Mutating an antibody Fv against a DUF190 domain-containing protein

The target is a DUF190 domain-containing protein from Aciditerrimonas ferrireducens: MATAVERRGGECERARRLVVYATEEDRVGKEPLWSWLVEQARELGLAGATVWRGVDGLGRSGRLRSDRFPDADDGFPMVVEVVDAAERIGRLLEELVAVEPDVLATLEEVDLYRPEAPSHPLDESGDH

The starting Fv has a heavy chain (HC) and a light chain (LC), each numbered sequentially: VH: QVQLQQSDAELVKPGASVKISCKASGYTFTYYQMHWAKQKPEQGLEWIGYIDPDDGETKYNEKFKGKATLTADKSSSTAYMQLNSLTSEDSAVYFCKRHGFDHWGQGTTLTVSS VL: DIQMTQSPASLSVSVGETVTITCRASENINNKLAWYQQKQGKSPQLLVYAANILKDGVPSRFSGSGSGTQYSLKINSLQSEDFGSYYCQHYSKTPFTFGGGTRLEIK

Backbone model:
């Protein structure tokens, strides 16, 4: 039996919300961790990721991380949020923990509202 | 999809050297360390070390220093492990593994026999 | 180096039974522990990471637990495909040592 992707117009879907708390200076190789996360989300087929640059924060070191005090060693706080199906979030979390075992992240089960979208851009025309 | 393709099984004489390859595809090769492990038939897994393909930095399990040399070629997305001064104790299956938990090569069987 | 002591070394059980495999670390590894399953002639496959996070797609009959130096993998209601070898590995600091393994065989 084929697995059906349930898409009811204007209804909620069960989803998982991952929020990753990082800084500008966190890296995977030469790539900023937040940028790496966005690219991993794309590669794993997640619908999207949102990155916020924090204007202030307090880290484990006790140093202020703020636009007003830009000499912090870690740079500004960077928060990455992703909402998607639990299986895609699980794959992303696995990759993240592999490269940053000490990462601070939260997971939450949510209902995701999505309006109904057309099946194809060309479905209504029928000609190619 | 991440794939790690290792070179074919080797049958070699004691005292020789061998170079096992691990060709990576399906991801950005320089983003992840490449790890290596040894598994003897009746024994468990031993971690050998890793190489960072971006800058060539290596870390070795002390047990394998002098035995194993890890290198990487960015242009071909291939990691290598050279094993020197082979003895029967080096007969094993050797795995490459991308940094992380779940991307292993298929294994390369090395047989050292007189 | 952190030593991982895994027990039992082998276990003979029937389908439907519940199994617990343990790993003890010689020092605190702060939940930086993975569990692998390995079938004969194959590479290891991840079951659990971070001590208790189940890899996506792994059946819910598998679970990991523990903290500090003591960790366990539990398999409820064994299935025929669960027979094989199991290894823990820490990733706290190099060398990233493995437990000695547990061979799980059909009774």
């Amino acid at each position: 039996m084929a697995t059906a992707v349930e898409r009811r117009g204007g209804e909620c879907e069960r989803a998982r919300r991952l929020v990753v708390y990082a800084t500008e200076e966190d890296r995977v190789g030469k790539e900023p961790l937040w940028s790496w996360l966005v690219e991993q989300a794309r590669e794993l087929g997640l619908a999207g990721a949102t990155v916020w640059r924090g204007v202030d924060g307090l880290g484990r070191s006790g140093r202020l991380r703020s636009d007003r005090f830009p000499d912090a060693d870690d740079g500004f706080p960077m928060v990455v949020e992703v909402v998607d199906a639990a299986e895609r979030i699980g794959r992303l979390l696995e990759e993240l923990v592999a490269v940053e075992p000490d990462v601070l992240a939260t997971l939450e089960e949510v209902d995701l509202y999505r309006p109904e979208a057309p099946s194809h851009p060309l479905d209504e025309s029928g000609d190619h | 999809q991440v794939q790690l393709q290792q070179s074919d099984a080797e049958l070699v004489k004691p005292g020789a050297s061998v170079k096992i390859s691990c060709k990576a595809s399906g991801y950005t090769f320089t983003y992840y360390q490449m790890h290596w492990a040894k598994q003897k038939p009746e024994q468990g897994l031993e971690w050998i070390g890793y190489i960072d393909p971006d800058d060539g930095e290596t870390k070795y399990n002390e047990k394998f220093k002098g035995k194993a040399t890890l290198t990487a070629d960015k242009s071909s997305s291939t990691a290598y492990m050279q094993l020197n001064s082979l003895t029967s104790e080096d007969s094993a299956v050797y795995f490459c593994k991308r940094h992380g938990f779940d991307h292993w090569g298929q294994g390369t069987t090395l047989t050292v026999s007189s | 180096d952190i030593q991982m002591t895994q027990s039992p070394a082998s276990l003979s059980v029937s389908v439907g039974e519940t199994v617990t495999i343990t790993c003890r670390a010689s020092e605190n590894i702060n939940n930086k522990l993975a569990w692998y399953q390995q079938k004969q002639g194959k590479s290891p496959q991840l079951l659990v990471y971070a001590a208790n996070i189940l890899k996506d797609g792994v059946p819910s009959r598998f679970s990991g637990s523990g903290s500090g130096t003591q960790y366990s993998l539990k398999i409820n209601s064994l299935q025929s495909e669960d027979f094989g070898s199991y290894y823990c590995q820490h990733y706290s600091k190099t060398p990233f040592t493995f437990g000695g393994g547990t061979r799980l065989e059909i009774k």

Every structure and binding outcome described here is a computed prediction, not a measurement.

Is the Fv predicted to bind the target better with LC D56W? No, worse. In CDR-L2, Asp56 rests against target Glu87, and with tryptophan there the Fv has no reliable placement on the target. The large ring may be hard to accommodate. The starting design remains the current lead.

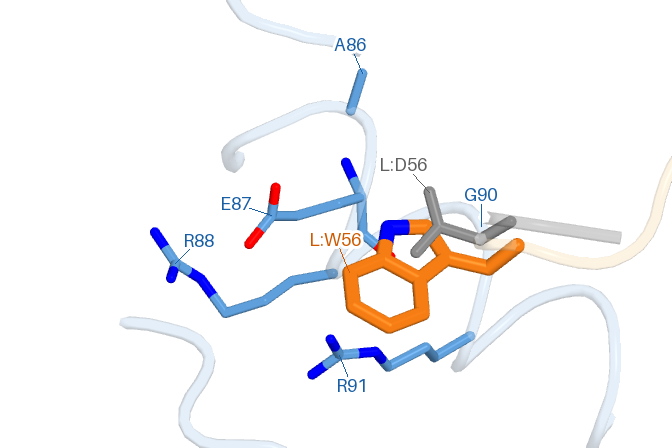
LC D56W is laid onto the earlier design's pose near target Glu87, Gly90 and Arg91, with the old side chain gray, the new one orange and target residues blue. Only one of the repeated predictions is pictured each time, with dashes for its possible hydrogen bonds; a bond that most other predictions lack is treated as absent in the text.

Would predicted binding be better or worse after HC Y31R together with LC N31K? Better. In CDR-H1, Tyr31 lies against target Trp36, whereas arginine forms salt bridges with target Glu31 and Glu43, touches Glu39 and hydrogen-bonds to Gln40. Neighbouring HC Tyr32 trades its contact with target Val99 for a hydrogen bond to Gln40. LC position 31, in CDR-L1, makes no lasting contact before or after. Arginine plausibly suits this acidic patch, though the trial cannot separate the mutations. Both enter the current lead.

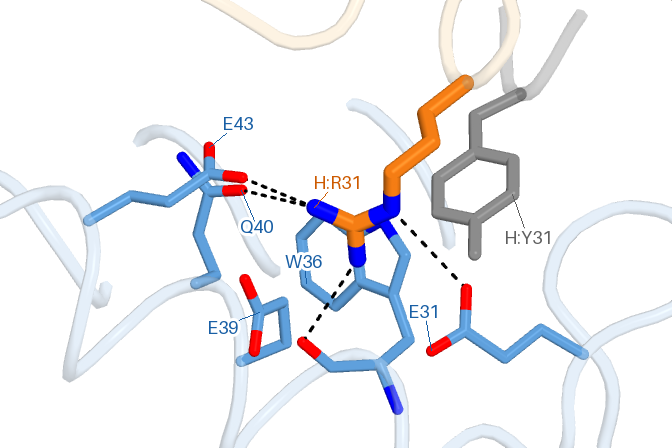
HC Y31R is shown with target Glu31, Trp36, Glu39, Gln40 and Glu43.

Does LC K32Y affect how the Fv binds? It seems to: predicted binding weakens sharply. Lys32 in CDR-L1 leans on target Pro101 and pairs with target Asp102 in the same loop. Tyrosine cannot form that salt bridge, which may be why the variant has no convincing bound position.

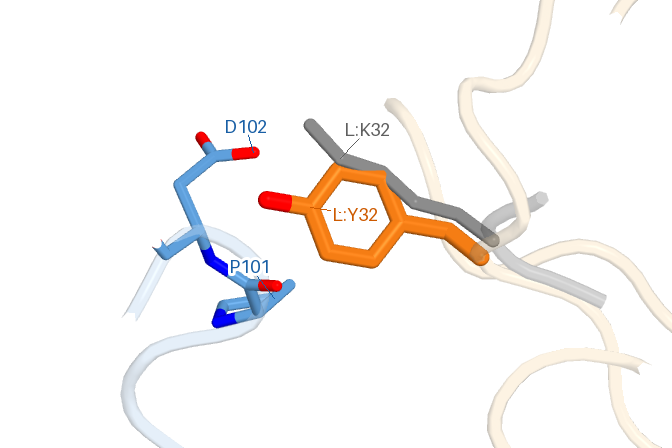
LC K32Y is laid onto the earlier design's pose beside target Pro101 and Asp102.

Is binding expected to improve with HC T28V? No, it stays about the same, and threonine is kept. Thr28 in CDR-H1 hydrogen-bonds to target Glu43, which valine, lacking a hydroxyl, only grazes. That bond appears to add little.

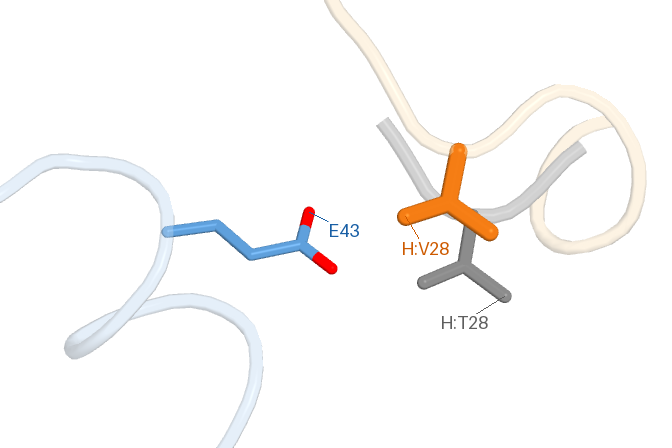
HC T28V is shown with target Glu43.

Would the Fv bind better or worse after HC F101H with LC K55F? Far worse, the prediction says. Phe101 in CDR-H3 sits against target Val97 and Ala98, and Lys55 in CDR-L2 forms a salt bridge with target Glu94. The variant cannot be placed with confidence. A more polar ring on a hydrophobic surface, the lost charge, or both could be responsible.

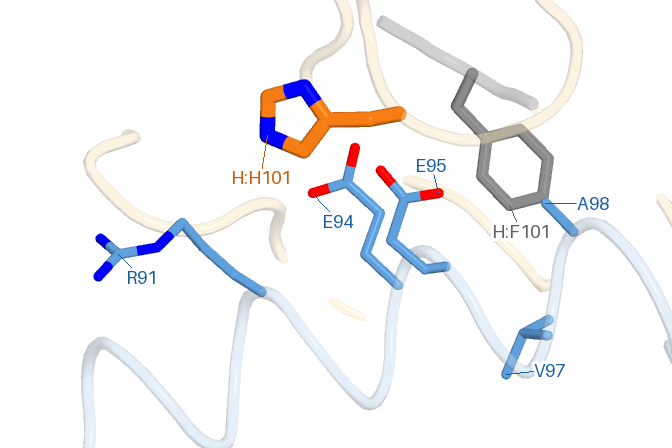
HC F101H is laid onto the earlier design's pose near target Glu94, Val97 and Ala98.

Does LC A50L make a difference? It seems to: modelled binding is much weaker. Ala50 in CDR-L2 only brushes target Val97, and with leucine the binding arrangement becomes uncertain. A light contact need not mean spare room, and leucine is probably too large here.

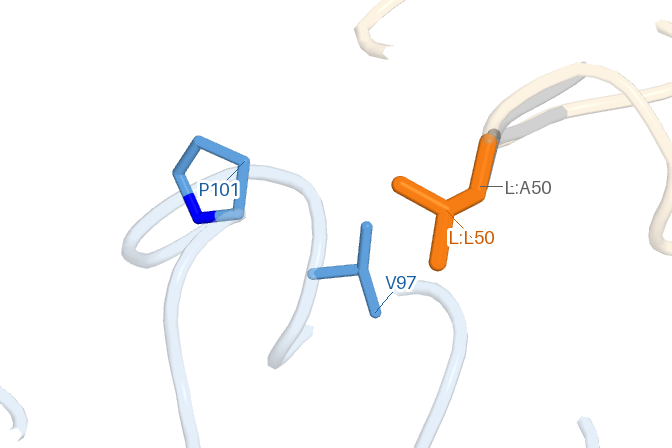
LC A50L is shown with target Val97 and Pro101.

Is the Fv predicted to bind better with HC D102S? Yes, better. Asp102 in CDR-H3 holds a negative charge close to target Glu94, whereas serine hydrogen-bonds to that glutamate. Replacing repulsion with a small neutral donor likely explains the gain, and the mutation joins the current lead.

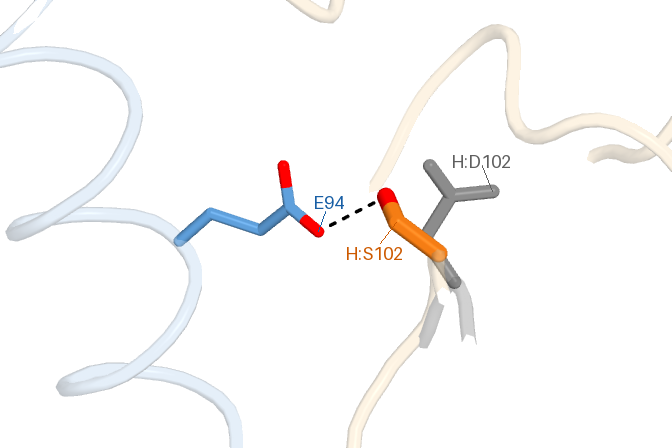
HC D102S is shown with target Glu94.

Would computed binding be better or worse after HC H99Q? Better, so this too is carried forward. His99 in CDR-H3 contacts target Ala98 and hydrogen-bonds to its backbone, while glutamine settles against target Val99. Since a hydrogen bond is lost, the contacts alone do not explain the gain.

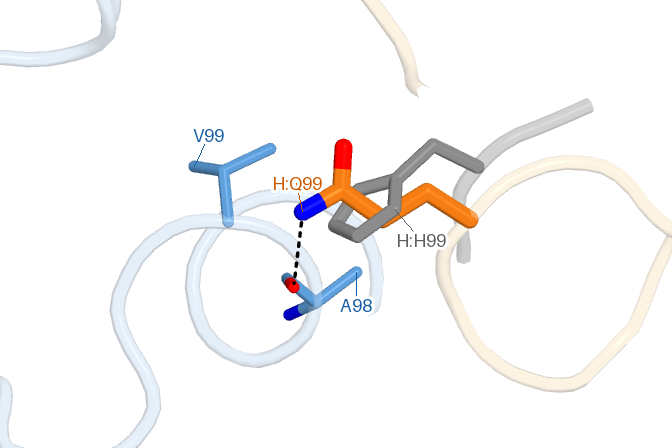
HC H99Q is shown with target Ala98 and Val99.

Does the reversion LC K31N affect predicted binding? It doesn't appear to. Neither residue keeps in touch with the target, and the result suggests that HC Y31R supplied the benefit of the earlier pair. The current lead retains LC Lys31.

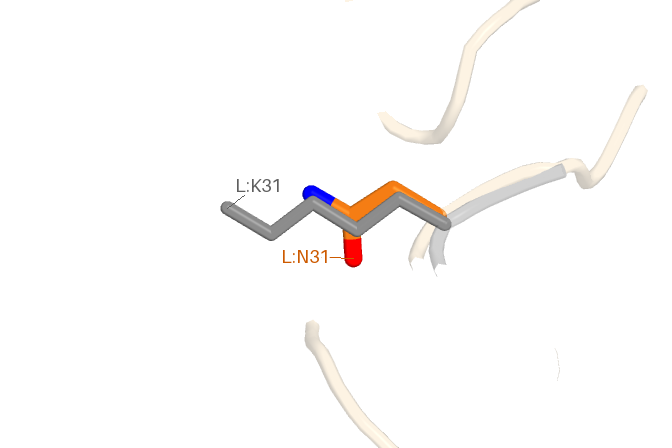
LC K31N is shown with no target residue near enough to draw.

Is binding expected to improve with HC Y32I and HC S102N? No, it worsens. Tyr32 in CDR-H1 touches target Trp36 and Val99 and hydrogen-bonds to Gln40 and Glu95, while isoleucine merely skims Gln40. HC Asn102 loses serine's hydrogen bond to target Glu94, and LC Tyr49 loses its bond to that residue's backbone. Either mutation could account for the decline.

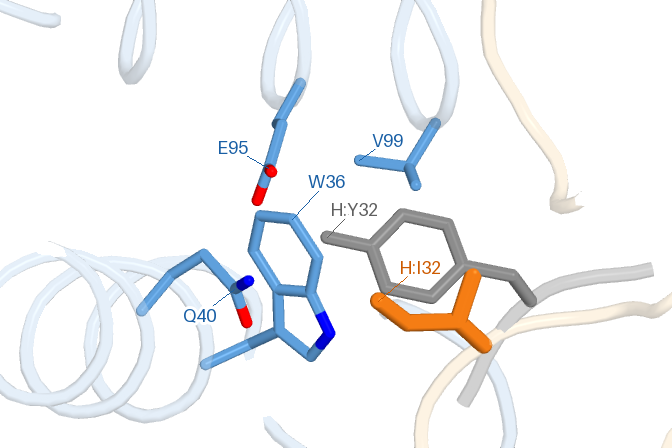
HC Y32I is shown with target Trp36, Gln40, Glu95 and Val99.

Would the Fv bind better or worse after HC R31K with LC N52S? Neither, it is predicted to be similar, and the current lead stands. HC Arg31 has its salt bridges and its bond to target Gln40, and now also contacts target Trp36 and bonds to its backbone. Lysine hardly reaches this patch, and LC position 52 in CDR-L2 has no stable contact either way. The contacts do not explain this tolerance, though keeping a positive charge nearby may be enough.

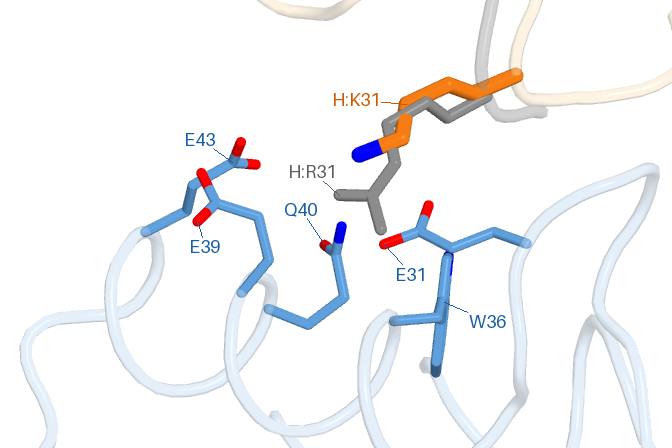
HC R31K is shown with target Glu31, Trp36, Glu39, Gln40 and Glu43.

Does HC S102K change how the Fv binds? It seems to: predicted binding weakens greatly. Lysine replaces serine's hydrogen bond with a salt bridge to target Glu94, but LC Lys55 loses its own bridge to that glutamate, and HC Arg31 loses its bond to target Gln40. LC Asp56 gains a salt bridge to target Arg91 and a backbone hydrogen bond with Glu94. The long new side chain may compete with LC Lys55 and shift the interface, so an added charge pair is not automatically a gain.

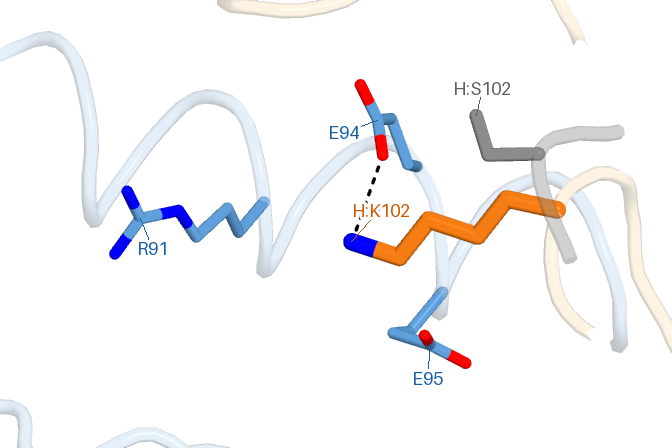
HC S102K is shown with target Arg91, Glu94 and Glu95.

Is modelled binding better with HC R31K alone? No, about the same, so arginine stays. Of arginine's network, lysine keeps only the salt bridge to target Glu43. Again, charge seems to matter more than the exact contacts.

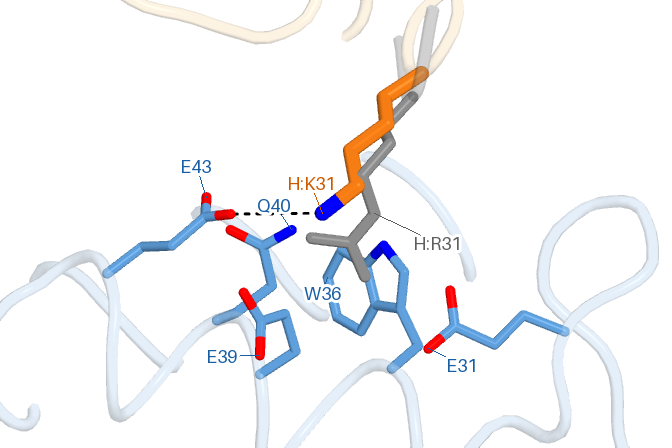
HC R31K is shown among target Glu31, Trp36, Glu39, Gln40 and Glu43.

Would the current lead, as it now stands, bind better or worse after HC T28V? Neither, the prediction is similar, and threonine remains. Valine gives up the hydrogen bond to target Glu43, and HC Arg31 loses its bridge to the same residue. Direct contact with target Glu43 looks dispensable.

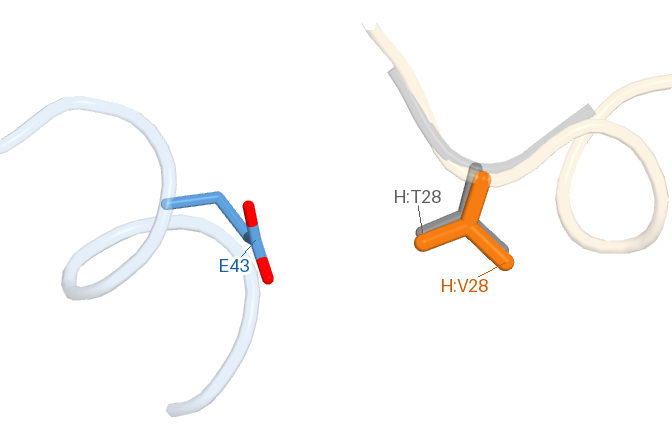
HC T28V is shown beside target Glu43.

Do HC R31K and HC Q99E together affect binding? They seem to: it is predicted to weaken. In place of arginine's network, HC Lys31 only grazes target Glu39. HC Glu99 just brushes target Ala98 and Val99, where glutamine rested against Val99. Since R31K alone is tolerated, Q99E is the likelier cause, perhaps because it brings negative charge to an already acidic surface.

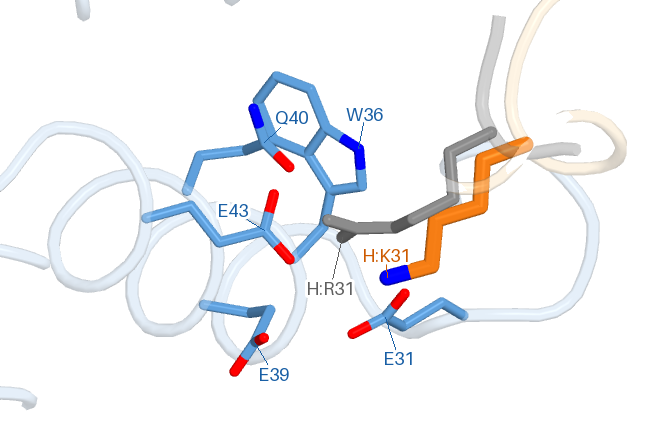
HC R31K is shown near target Glu31, Trp36, Glu39, Gln40 and Glu43.

Is the Fv expected to bind better with HC Y32S? No, about the same, and tyrosine is kept. Serine holds none of tyrosine's contacts with target Trp36, Gln40, Glu95 and Val99, and HC Gln99 loses touch with target Val99. The contacts do not explain why this costs so little. The earlier decline with HC Y32I and S102N may therefore come from asparagine, or from isoleucine itself, rather than from the missing ring.

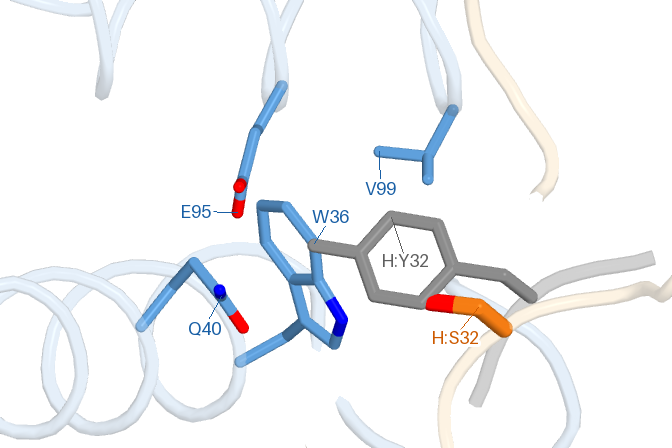
HC Y32S is shown with target Trp36, Gln40, Glu95 and Val99.

Would predicted binding be better or worse after HC R31H with LC Y49M? Far worse. Histidine, which is mostly uncharged, retains none of arginine's contacts. In the LC framework, Met49 still lies against target Glu94 and Val97 and adds Leu93, but lacks tyrosine's hydrogen bond to the Glu94 backbone. LC Ile53 also meets target Leu93, while HC Gln99 leaves target Val99. The lost charge and the lost hydroxyl are both plausible causes.

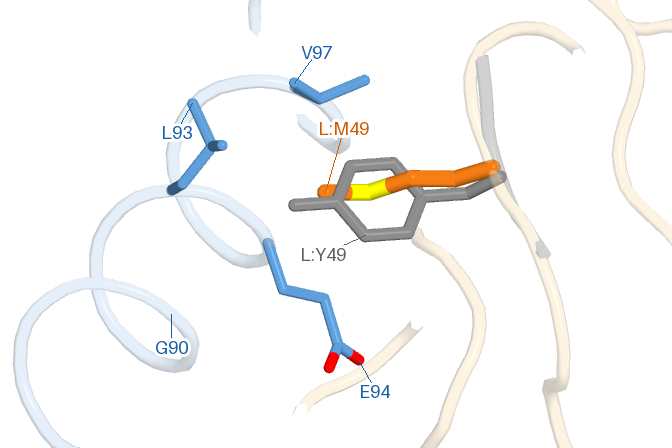
LC Y49M is shown with target Gly90, Leu93, Glu94 and Val97.

The best design overall carries HC Y31R, H99Q and D102S, along with LC N31K: VH: QVQLQQSDAELVKPGASVKISCKASGYTFTRYQMHWAKQKPEQGLEWIGYIDPDDGETKYNEKFKGKATLTADKSSSTAYMQLNSLTSEDSAVYFCKRQGFSHWGQGTTLTVSS VL: DIQMTQSPASLSVSVGETVTITCRASENINKKLAWYQQKQGKSPQLLVYAANILKDGVPSRFSGSGSGTQYSLKINSLQSEDFGSYYCQHYSKTPFTFGGGTRLEIK

It is predicted to bind far better than the starting design, and its interface is modelled with moderate confidence.

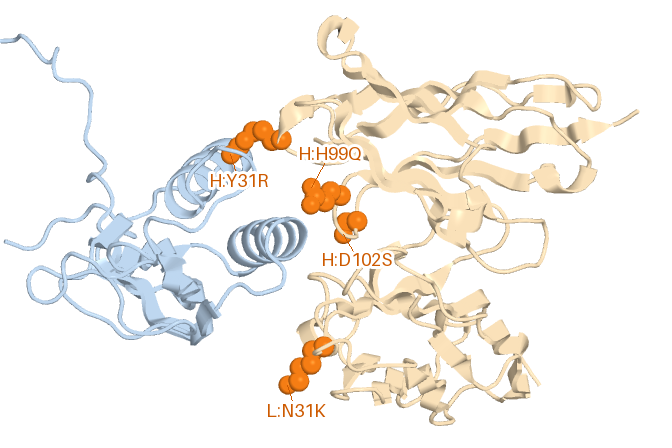
The whole final complex is shown with the target pale blue, the binder pale orange and the side chains that differ from the start as orange spheres.

The predictions favor a binder that complements this target's acidic residues while covering its hydrophobic Val97, Ala98 and Val99. They favor arginine or lysine at HC 31, glutamine at HC 99, a small neutral serine at HC 102 facing target Glu94, lysine at LC 32 facing target Asp102, and a small alanine at LC 50. HC Phe101, LC Lys55 and LC Tyr49 look worth keeping, although each is changed only alongside another mutation. HC Arg98 pairs with target Glu95, LC Leu46 touches target Glu94, and LC Tyr91 touches target Pro101, but their importance is untested. HC 28, LC 31 and LC 52 seem tolerant, and HC 32 accepts serine. The predictions disfavor added bulk at LC 50 or LC 56, either aspartate or lysine at HC 102, and probably a negative charge at HC 99.